# Mutating a nanobody against a Lachnospiraceae transcriptional regulator

The target is an anaerobic benzoate catabolism transcriptional regulator from Lachnospiraceae, or possibly one domain of it: MNKKREPYDRIAVGERIRHKRIQLGLSQDELAVRINRATKYCSDIERGMCGMSVETMLAIAKSLDMNLDYMMFGEISETEREWQQKDAMTLIHIIEKAPASQRNYAIRLLKLFIAATGNSPT

The starting binder is a nanobody (VHH): QVQLVESGGGLAQAGGSLRLSCAASGRTLSNDVVAWFRQPPGKEREFVAAGAGNGGGTYYADSVKGRFTISRDNAKNTVYLQMNSLKPEDTAVYYCAAVSGLYTLRPSTFDYWGQGTQVTVSS

Computed backbone of the complex, before any changes:
Amino acid sequence: MNKKREPYDRIAVGERIRHKRIQLGLSQDELAVRINRATKYCSDIERGMCGMSVETMLAIAKSLDMNLDYMMFGEISETEREWQQKDAMTLIHIIEKAPASQRNYAIRLLKLFIAATGNSPT
Amino acid sequence: QVQLVESGGGLAQAGGSLRLSCAASGRTLSNDVVAWFRQPPGKEREFVAAGAGNGGGTYYADSVKGRFTISRDNAKNTVYLQMNSLKPEDTAVYYCAAVSGLYTLRPSTFDYWGQGTQVTVSS
Repeated sequence: MNKKREPYDRIAVGERIRHKRIQLGLSQDELAVRINRATKYCSDIERGMCGMSVETMLAIAKSLDMNLDYMMFGEISETEREWQQKDAMTLIHIIEKAPASQRNYAIRLLKLFIAATGNSPT
Repeated sequence: QVQLVESGGGLAQAGGSLRLSCAASGRTLSNDVVAWFRQPPGKEREFVAAGAGNGGGTYYADSVKGRFTISRDNAKNTVYLQMNSLKPEDTAVYYCAAVSGLYTLRPSTFDYWGQGTQVTVSS
């Protein structure tokens, strides 16, 4: 049952491809021409409706200037991880400077914010 | 040795039509992305239209969408650009270009180019 998963998450991959394509201002028609494929095939990939050959994965990654690890697995760069660490240090400093009576509220507010953003309906 | 040869250019009236041909030798175009570019007088070369191989997608510049159509005849190893509703601003030298594995639609990414054919549209 739990061994039913594909080697990668087609829906998540498709969403990252779609998002990057839109960021670059490209239509699906333009992407399809760039990778020498049919527009319907690109649409199906973006919706997670079909898999891709290795050649297609590489063409998409190169055409959209996407890191392959990000495209396939959602892995972020070390630079982005460093920014997250700086944010954490900022929060620690804020909490350390708060009166002890307010620290519990600050932690609860942060937990509520994280839960709300992590459980967003979309 | 790969050659792309454009033909079908010439003088047209505004509102008229022309069909450009790009015939290839030394390479089969059926699996290639083939694109048309144009260079208006005094301007840089600009993208017009492209078609993916094997019945794949097509893509058009906004300025020509709905007026121009790219098509192929693989038996003749030829790609066409049907240009309808011509305007004076369509006046340019038109170039055919081909590549396998295209990743952008910039002129620098195409491996093979024709010599170009002049299209002049009078008002």

The site comprises helical target residues Asp29, Glu30, Ala32 to Ile35, Thr39, Ala59, Lys62 and Ser63, plus a loop from Asn36 to Ala38. Numbering is sequential along each chain, not by an antibody scheme. All structures and binding effects here are computed and would need testing by experiment.

Initially, binder Asn31 and Val33 (CDR1) and Ala52 and Gly53 (CDR2) surround target Asn36. Further along CDR2, Gly57 pairs with the backbone of target Arg37, and Tyr59 covers target Asp29, Glu30 and Val33. In CDR3, Tyr103 reaches target Ala59, Lys62 and Ser63, while Leu105 rests on target Glu30. Every mutation is in the binder.

## Valine 33 to alanine, leucine 102 to phenylalanine

Compared with the starting design, valine 33 to alanine with leucine 102 to phenylalanine is predicted to bind far worse. Binder Val33 lies against target Asn36, and Leu102 only brushes target Arg34 and Ile35. The variant has no reliable pose. Lost packing or the bulkier ring could be responsible, and neither mutation is kept.

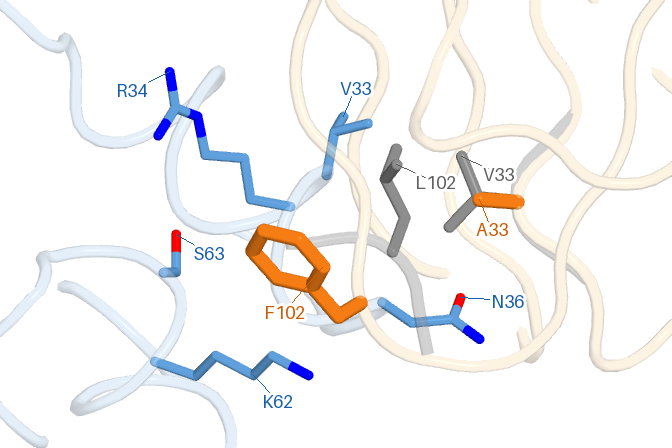
Both mutations, at 33 and 102, laid onto the earlier pose near target Arg34 and Asn36, with old side chains gray, new ones orange and target residues blue. Throughout, dashed lines are the polar contacts of just the one model drawn; the discussion ignores those that don't recur across predictions.

## Glycine 56 to alanine

Glycine 56 to alanine is predicted to lower affinity sharply. Binder Gly56 grazes target Arg37 and Ala38, yet one added methyl group leaves no dependable pose. Glycine fits tight spaces and adopts backbone angles that other residues resist, and CDR2 may need either property here. The starting design stays.

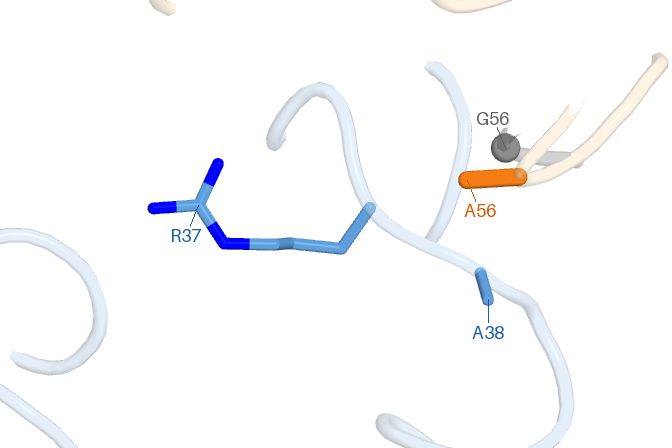
Glycine 56 to alanine, laid onto the earlier pose beside target Arg37 and Ala38.

## Tyrosine 103 to asparagine, threonine 109 to aspartate

Bearing tyrosine 103 to asparagine and threonine 109 to aspartate, the binder is expected to bind with about unchanged strength. Binder Tyr103 packs against target Ala59 and Lys62 and hydrogen-bonds through its backbone to Ser63. Asn103 instead leans on target Arg34 and bonds to its backbone, so one attachment may replace another. Position 109 makes no lasting contact in either form. The pair is not kept.

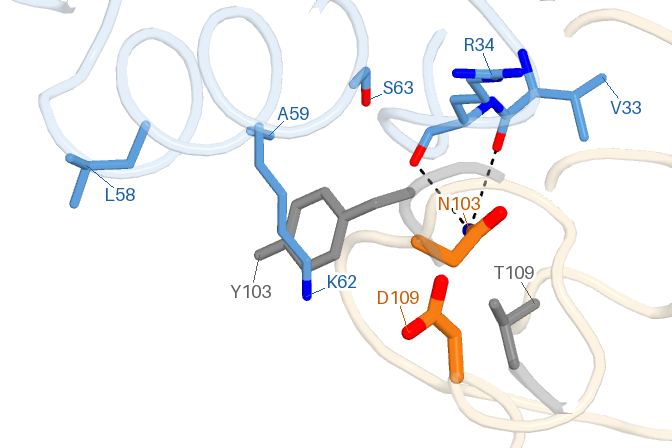
Asparagine at 103 and aspartate at 109, with target Arg34, Ala59, Lys62 and Ser63.

## Leucine 102 to glycine

The next design models leucine 102 to glycine, which is predicted to enhance binding. Binder Leu102 brushes target Arg34 and Ile35, whereas Gly102 brushes only Arg34. These contacts do not explain the gain, though removing the side chain may let CDR3 settle more comfortably. This becomes the best design so far.

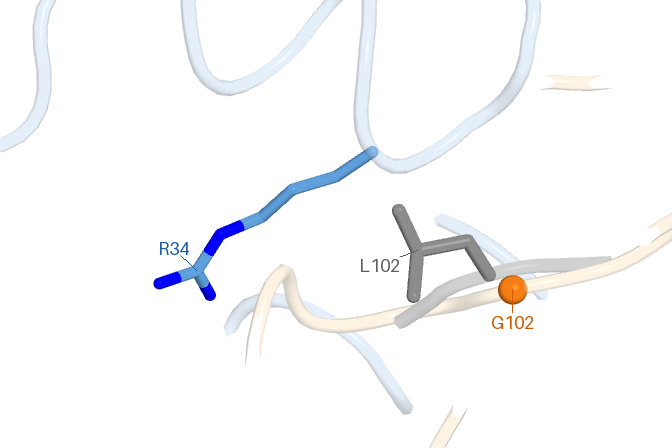
Leucine 102 to glycine beside target Arg34.

## Glycine 53 to glutamate, glycine 57 to asparagine

Glycine 53 to glutamate with glycine 57 to asparagine appears to impair predicted binding severely. The backbone of binder Gly53 bonds to target Asn36, and that of Gly57 to target Arg37. No credible pose remains after mutation. Such bonds need a close approach, which either new side chain might obstruct. Both glycines stay.

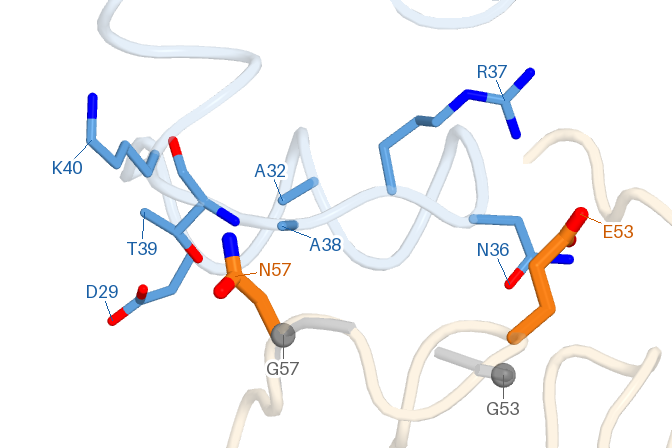
Glutamate at 53 and asparagine at 57, laid onto the earlier pose near target Asn36 and Arg37.

## Tyrosine 59 to histidine, threonine 104 to tryptophan

With tyrosine 59 to histidine and threonine 104 to tryptophan, the computed interaction is disfavoured. Binder His59 retains tyrosine's hydrogen bond to target Glu30 and its packing on Glu30 and Val33, but loses Asp29. Trp104 presses on target Arg34, which threonine only skims, while binder Tyr103 stops packing against target Ser63. The large ring may disturb its neighbour, but the two effects cannot be separated. Neither mutation is kept.

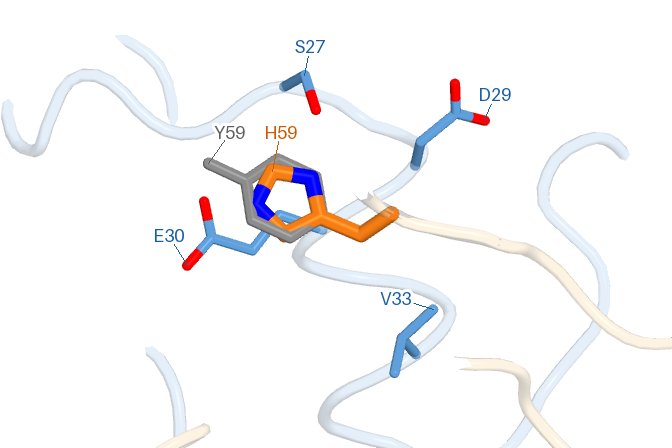
Tyrosine 59 to histidine near target Asp29, Glu30 and Val33, with the old binder laid onto the new pose.

## Alanine 50 to phenylalanine

Set against the best design so far, alanine 50 to phenylalanine is predicted to bind much more weakly. Binder Ala50, in CDR2, lightly touches target Val33. A larger hydrophobic group could in principle extend that contact, but the variant finds no convincing pose. There is probably no room for a ring, and alanine stays.

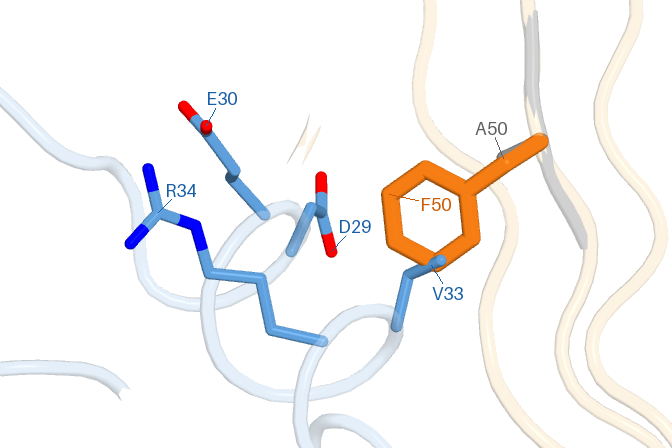
Alanine 50 to phenylalanine, laid onto the earlier pose near target Glu30, Val33 and Arg34.

## Glycine 53 to serine, tyrosine 103 to phenylalanine

Glycine 53 to serine with tyrosine 103 to phenylalanine is predicted to lower affinity. Binder Ser53 keeps the backbone bond to target Asn36 and adds a side-chain bond. Phe103 still bonds to target Ser63, but moves its packing from Ala59, Lys62 and Ser63 to Val33 and Arg34, also pairing with the Arg34 backbone.

The pose shifts, and CDR3 gains contacts, including a salt bridge from binder Arg106 to target Asp65. However, binder Gly57 loses its bond to target Arg37, and binder Tyr59 and Leu105 lose packing on target Asp29 and Glu30, respectively. The losses seem to outweigh the gains, and the pair is dropped.

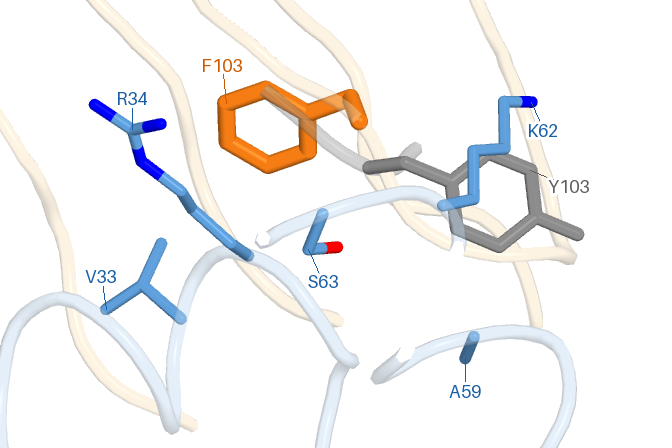
Tyrosine 103 to phenylalanine among target Val33, Arg34, Ala59, Lys62 and Ser63.

## Valine 33 to histidine, alanine 50 to isoleucine

Carrying valine 33 to histidine and alanine 50 to isoleucine, the binder is expected to bind far less strongly. Binder Val33 sits against target Asn36, and Ala50 just reaches target Val33. With both enlarged, no reliable pose emerges. Crowding at 50 would fit the phenylalanine result, but histidine may also contribute. Neither is kept.

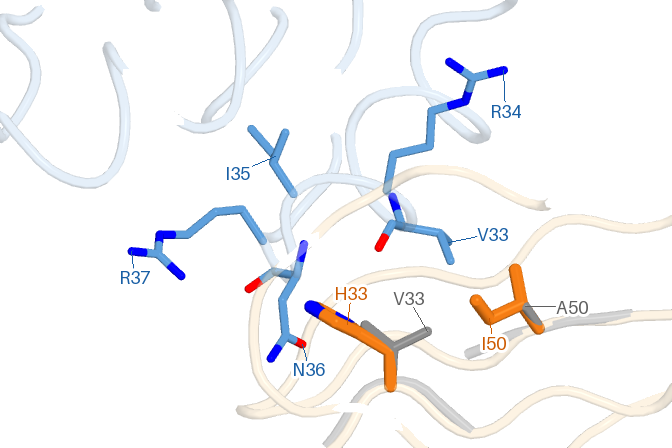
Histidine at 33 and isoleucine at 50, laid onto the earlier pose near target Val33 and Asn36.

## Glycine 56 to proline

Here the model tests glycine 56 to proline, and predicted binding is badly impaired. The light contact of binder Gly56 with target Arg37 and Ala38 gives way to an uncertain pose. Proline restricts the backbone and removes its amide hydrogen. Since alanine also fares badly, the likelier shared cause is the loss of glycine's smallness or flexibility. Glycine stays.

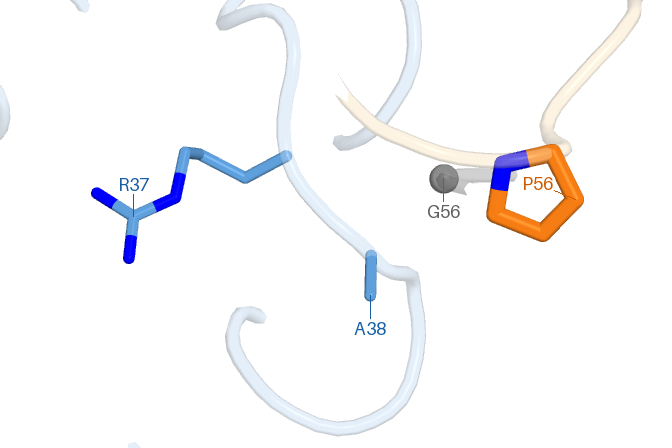
Glycine 56 to proline beside target Arg37 and Ala38.

## Glycine 57 to tyrosine, tyrosine 59 to lysine

Glycine 57 to tyrosine with tyrosine 59 to lysine appears to weaken predicted binding greatly. Binder Gly57 pairs with the target Arg37 backbone, and Tyr59 covers target Asp29, Glu30 and Val33. Lysine could complement the acidic residues, yet no dependable pose forms. Bulk at 57 or the missing ring at 59 may be the cause, and both mutations are discarded.

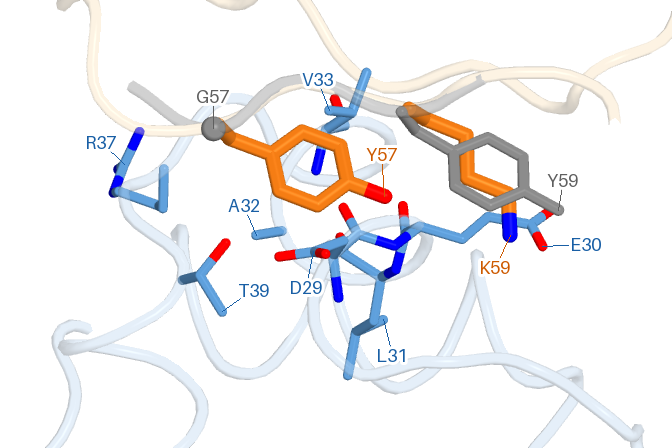
Tyrosine at 57 and lysine at 59, laid onto the earlier pose near target Asp29, Glu30, Val33 and Arg37.

## Threonine 58 to isoleucine, tyrosine 59 to histidine

With threonine 58 to isoleucine and tyrosine 59 to histidine, the computed interaction is favoured. Binder Thr58 grazes target Asp29 and Val33, and Ile58 only Val33. His59 keeps the hydrogen bond and packing with target Glu30, but gives up Asp29 and Val33.

In a shifted pose, binder Ala52 and Tyr103 pack against target Val33, and Gly102 bonds to target Lys62. Binder Gly57 loses its bond to target Arg37, and Tyr103 leaves target Ala59 and Lys62. Histidine also features in the weaker design with Trp104, so its context seems to matter. Both mutations enter the best design so far, with neither credited alone.

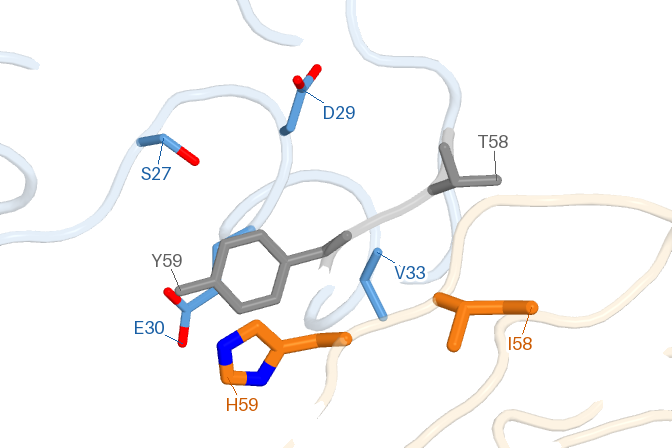
Isoleucine at 58 and histidine at 59 near target Asp29, Glu30 and Val33.

## Glycine 101 to isoleucine, threonine 109 to aspartate

Against that design, glycine 101 to isoleucine with threonine 109 to aspartate is predicted to bind better. Binder Gly101 skims target Ala59 and Lys62, whereas Ile101 packs against target Ile35, a good hydrophobic match. Thr109, which in the preceding pose bonds to and rests on target Lys62, becomes an aspartate with no lasting contact.

The pose moves again, undoing the previous design's new contacts at binder positions 52, 102 and 103. Binder Gly57 regains target Arg37, Tyr103 returns to target Lys62, and Leu105 meets target Val33. The isoleucine packing plausibly helps, although it is not tested alone. Both mutations are carried forward.

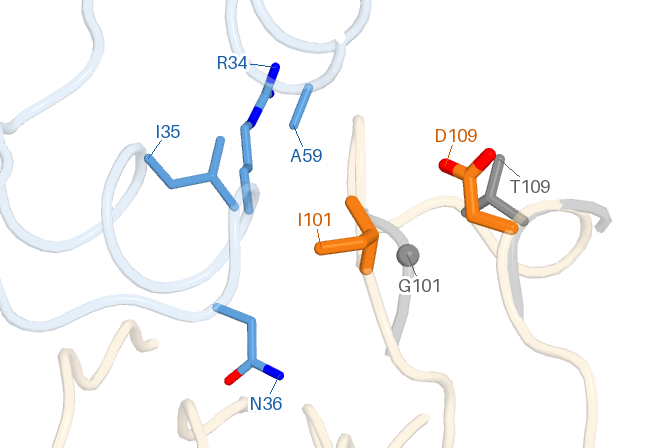
Isoleucine at 101 and aspartate at 109 with target Ile35 and Ala59, the old binder laid onto the new pose.

## Asparagine 31 to aspartate, leucine 105 to phenylalanine

Asparagine 31 to aspartate with leucine 105 to phenylalanine is predicted to lower affinity greatly. Binder Asp31 keeps the backbone bond to target Asn36, and Phe105 covers target Val33 and Arg34 as leucine does. The losses lie elsewhere: binder Gly57 releases target Arg37, and Ile101 leaves target Ile35. The new charge or larger ring may unsettle the fit. Neither is kept.

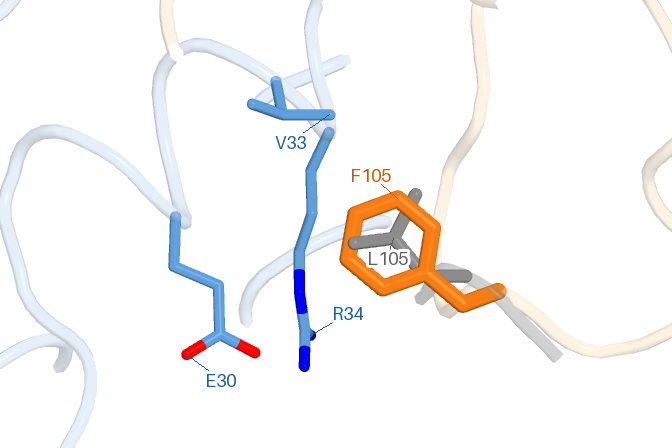
Leucine 105 to phenylalanine beside target Glu30, Val33 and Arg34.

## Glycine 53 to serine, tyrosine 103 to serine

Bearing glycine 53 to serine and tyrosine 103 to serine, the binder is expected to bind much less strongly. Binder Ser53 again adds a hydrogen bond to target Asn36. Ser103 preserves the backbone bonds to target Arg34 and Ser63 but loses packing on Lys62, and binder Ile101 parts from target Ile35. Lost packing may matter, though Ser53 is also suspect because both designs containing it rank lower. The pair is dropped.

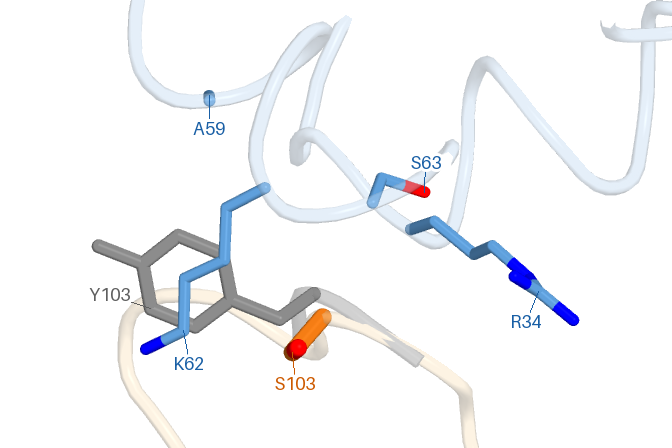
Tyrosine 103 to serine near target Arg34, Lys62 and Ser63.

## The final design

The best design overall combines threonine 58 to isoleucine, tyrosine 59 to histidine, glycine 101 to isoleucine, leucine 102 to glycine and threonine 109 to aspartate. It is predicted to bind far better than the start, with a confidently modelled interface.

Its sequence is: QVQLVESGGGLAQAGGSLRLSCAASGRTLSNDVVAWFRQPPGKEREFVAAGAGNGGGIHYADSVKGRFTISRDNAKNTVYLQMNSLKPEDTAVYYCAAVSIGYTLRPSDFDYWGQGTQVTVSS

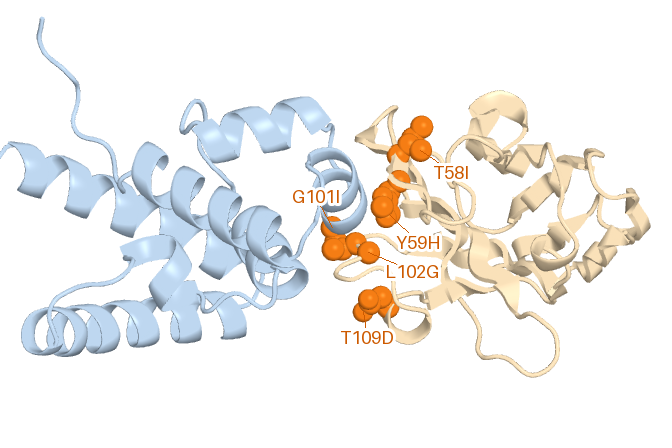
The final complex, with the target pale blue, the binder pale orange and side chains that differ from the start as orange spheres.

## What this target wants from a binder

The predictions favor a close approach to the target loop. Binder Asn31, Gly53 and Ser100 bond through their backbones to target Asn36, Val33 and Ala52 pack against it, and Gly57 pairs with target Arg37. Binder positions 50 and 56 have the clearest preferences, for alanine and glycine. Valine at 33 and glycines at 53 and 57 also look best retained, although they are only changed in pairs.

Along the helices, the models favor a ring at binder position 59 that can hydrogen-bond to target Glu30, here histidine alongside Ile58. In CDR3 they favor aliphatic side chains at 101 and 105 against target Ile35 and Val33, and glycine at 102, whose backbone joins that of 103 in bonding to target Arg34. Tyr103 also reaches target Lys62 and Ser63, though asparagine is tolerated in an earlier design. Asp109 has no evident contact role.

The predictions discourage added bulk at binder positions 50, 53, 56 and 57 and, less certainly, new aromatic rings at 102, 104 and 105. Extra hydrogen bonds alone do not ensure better predicted binding, so judge each mutation by its effect on the whole interface.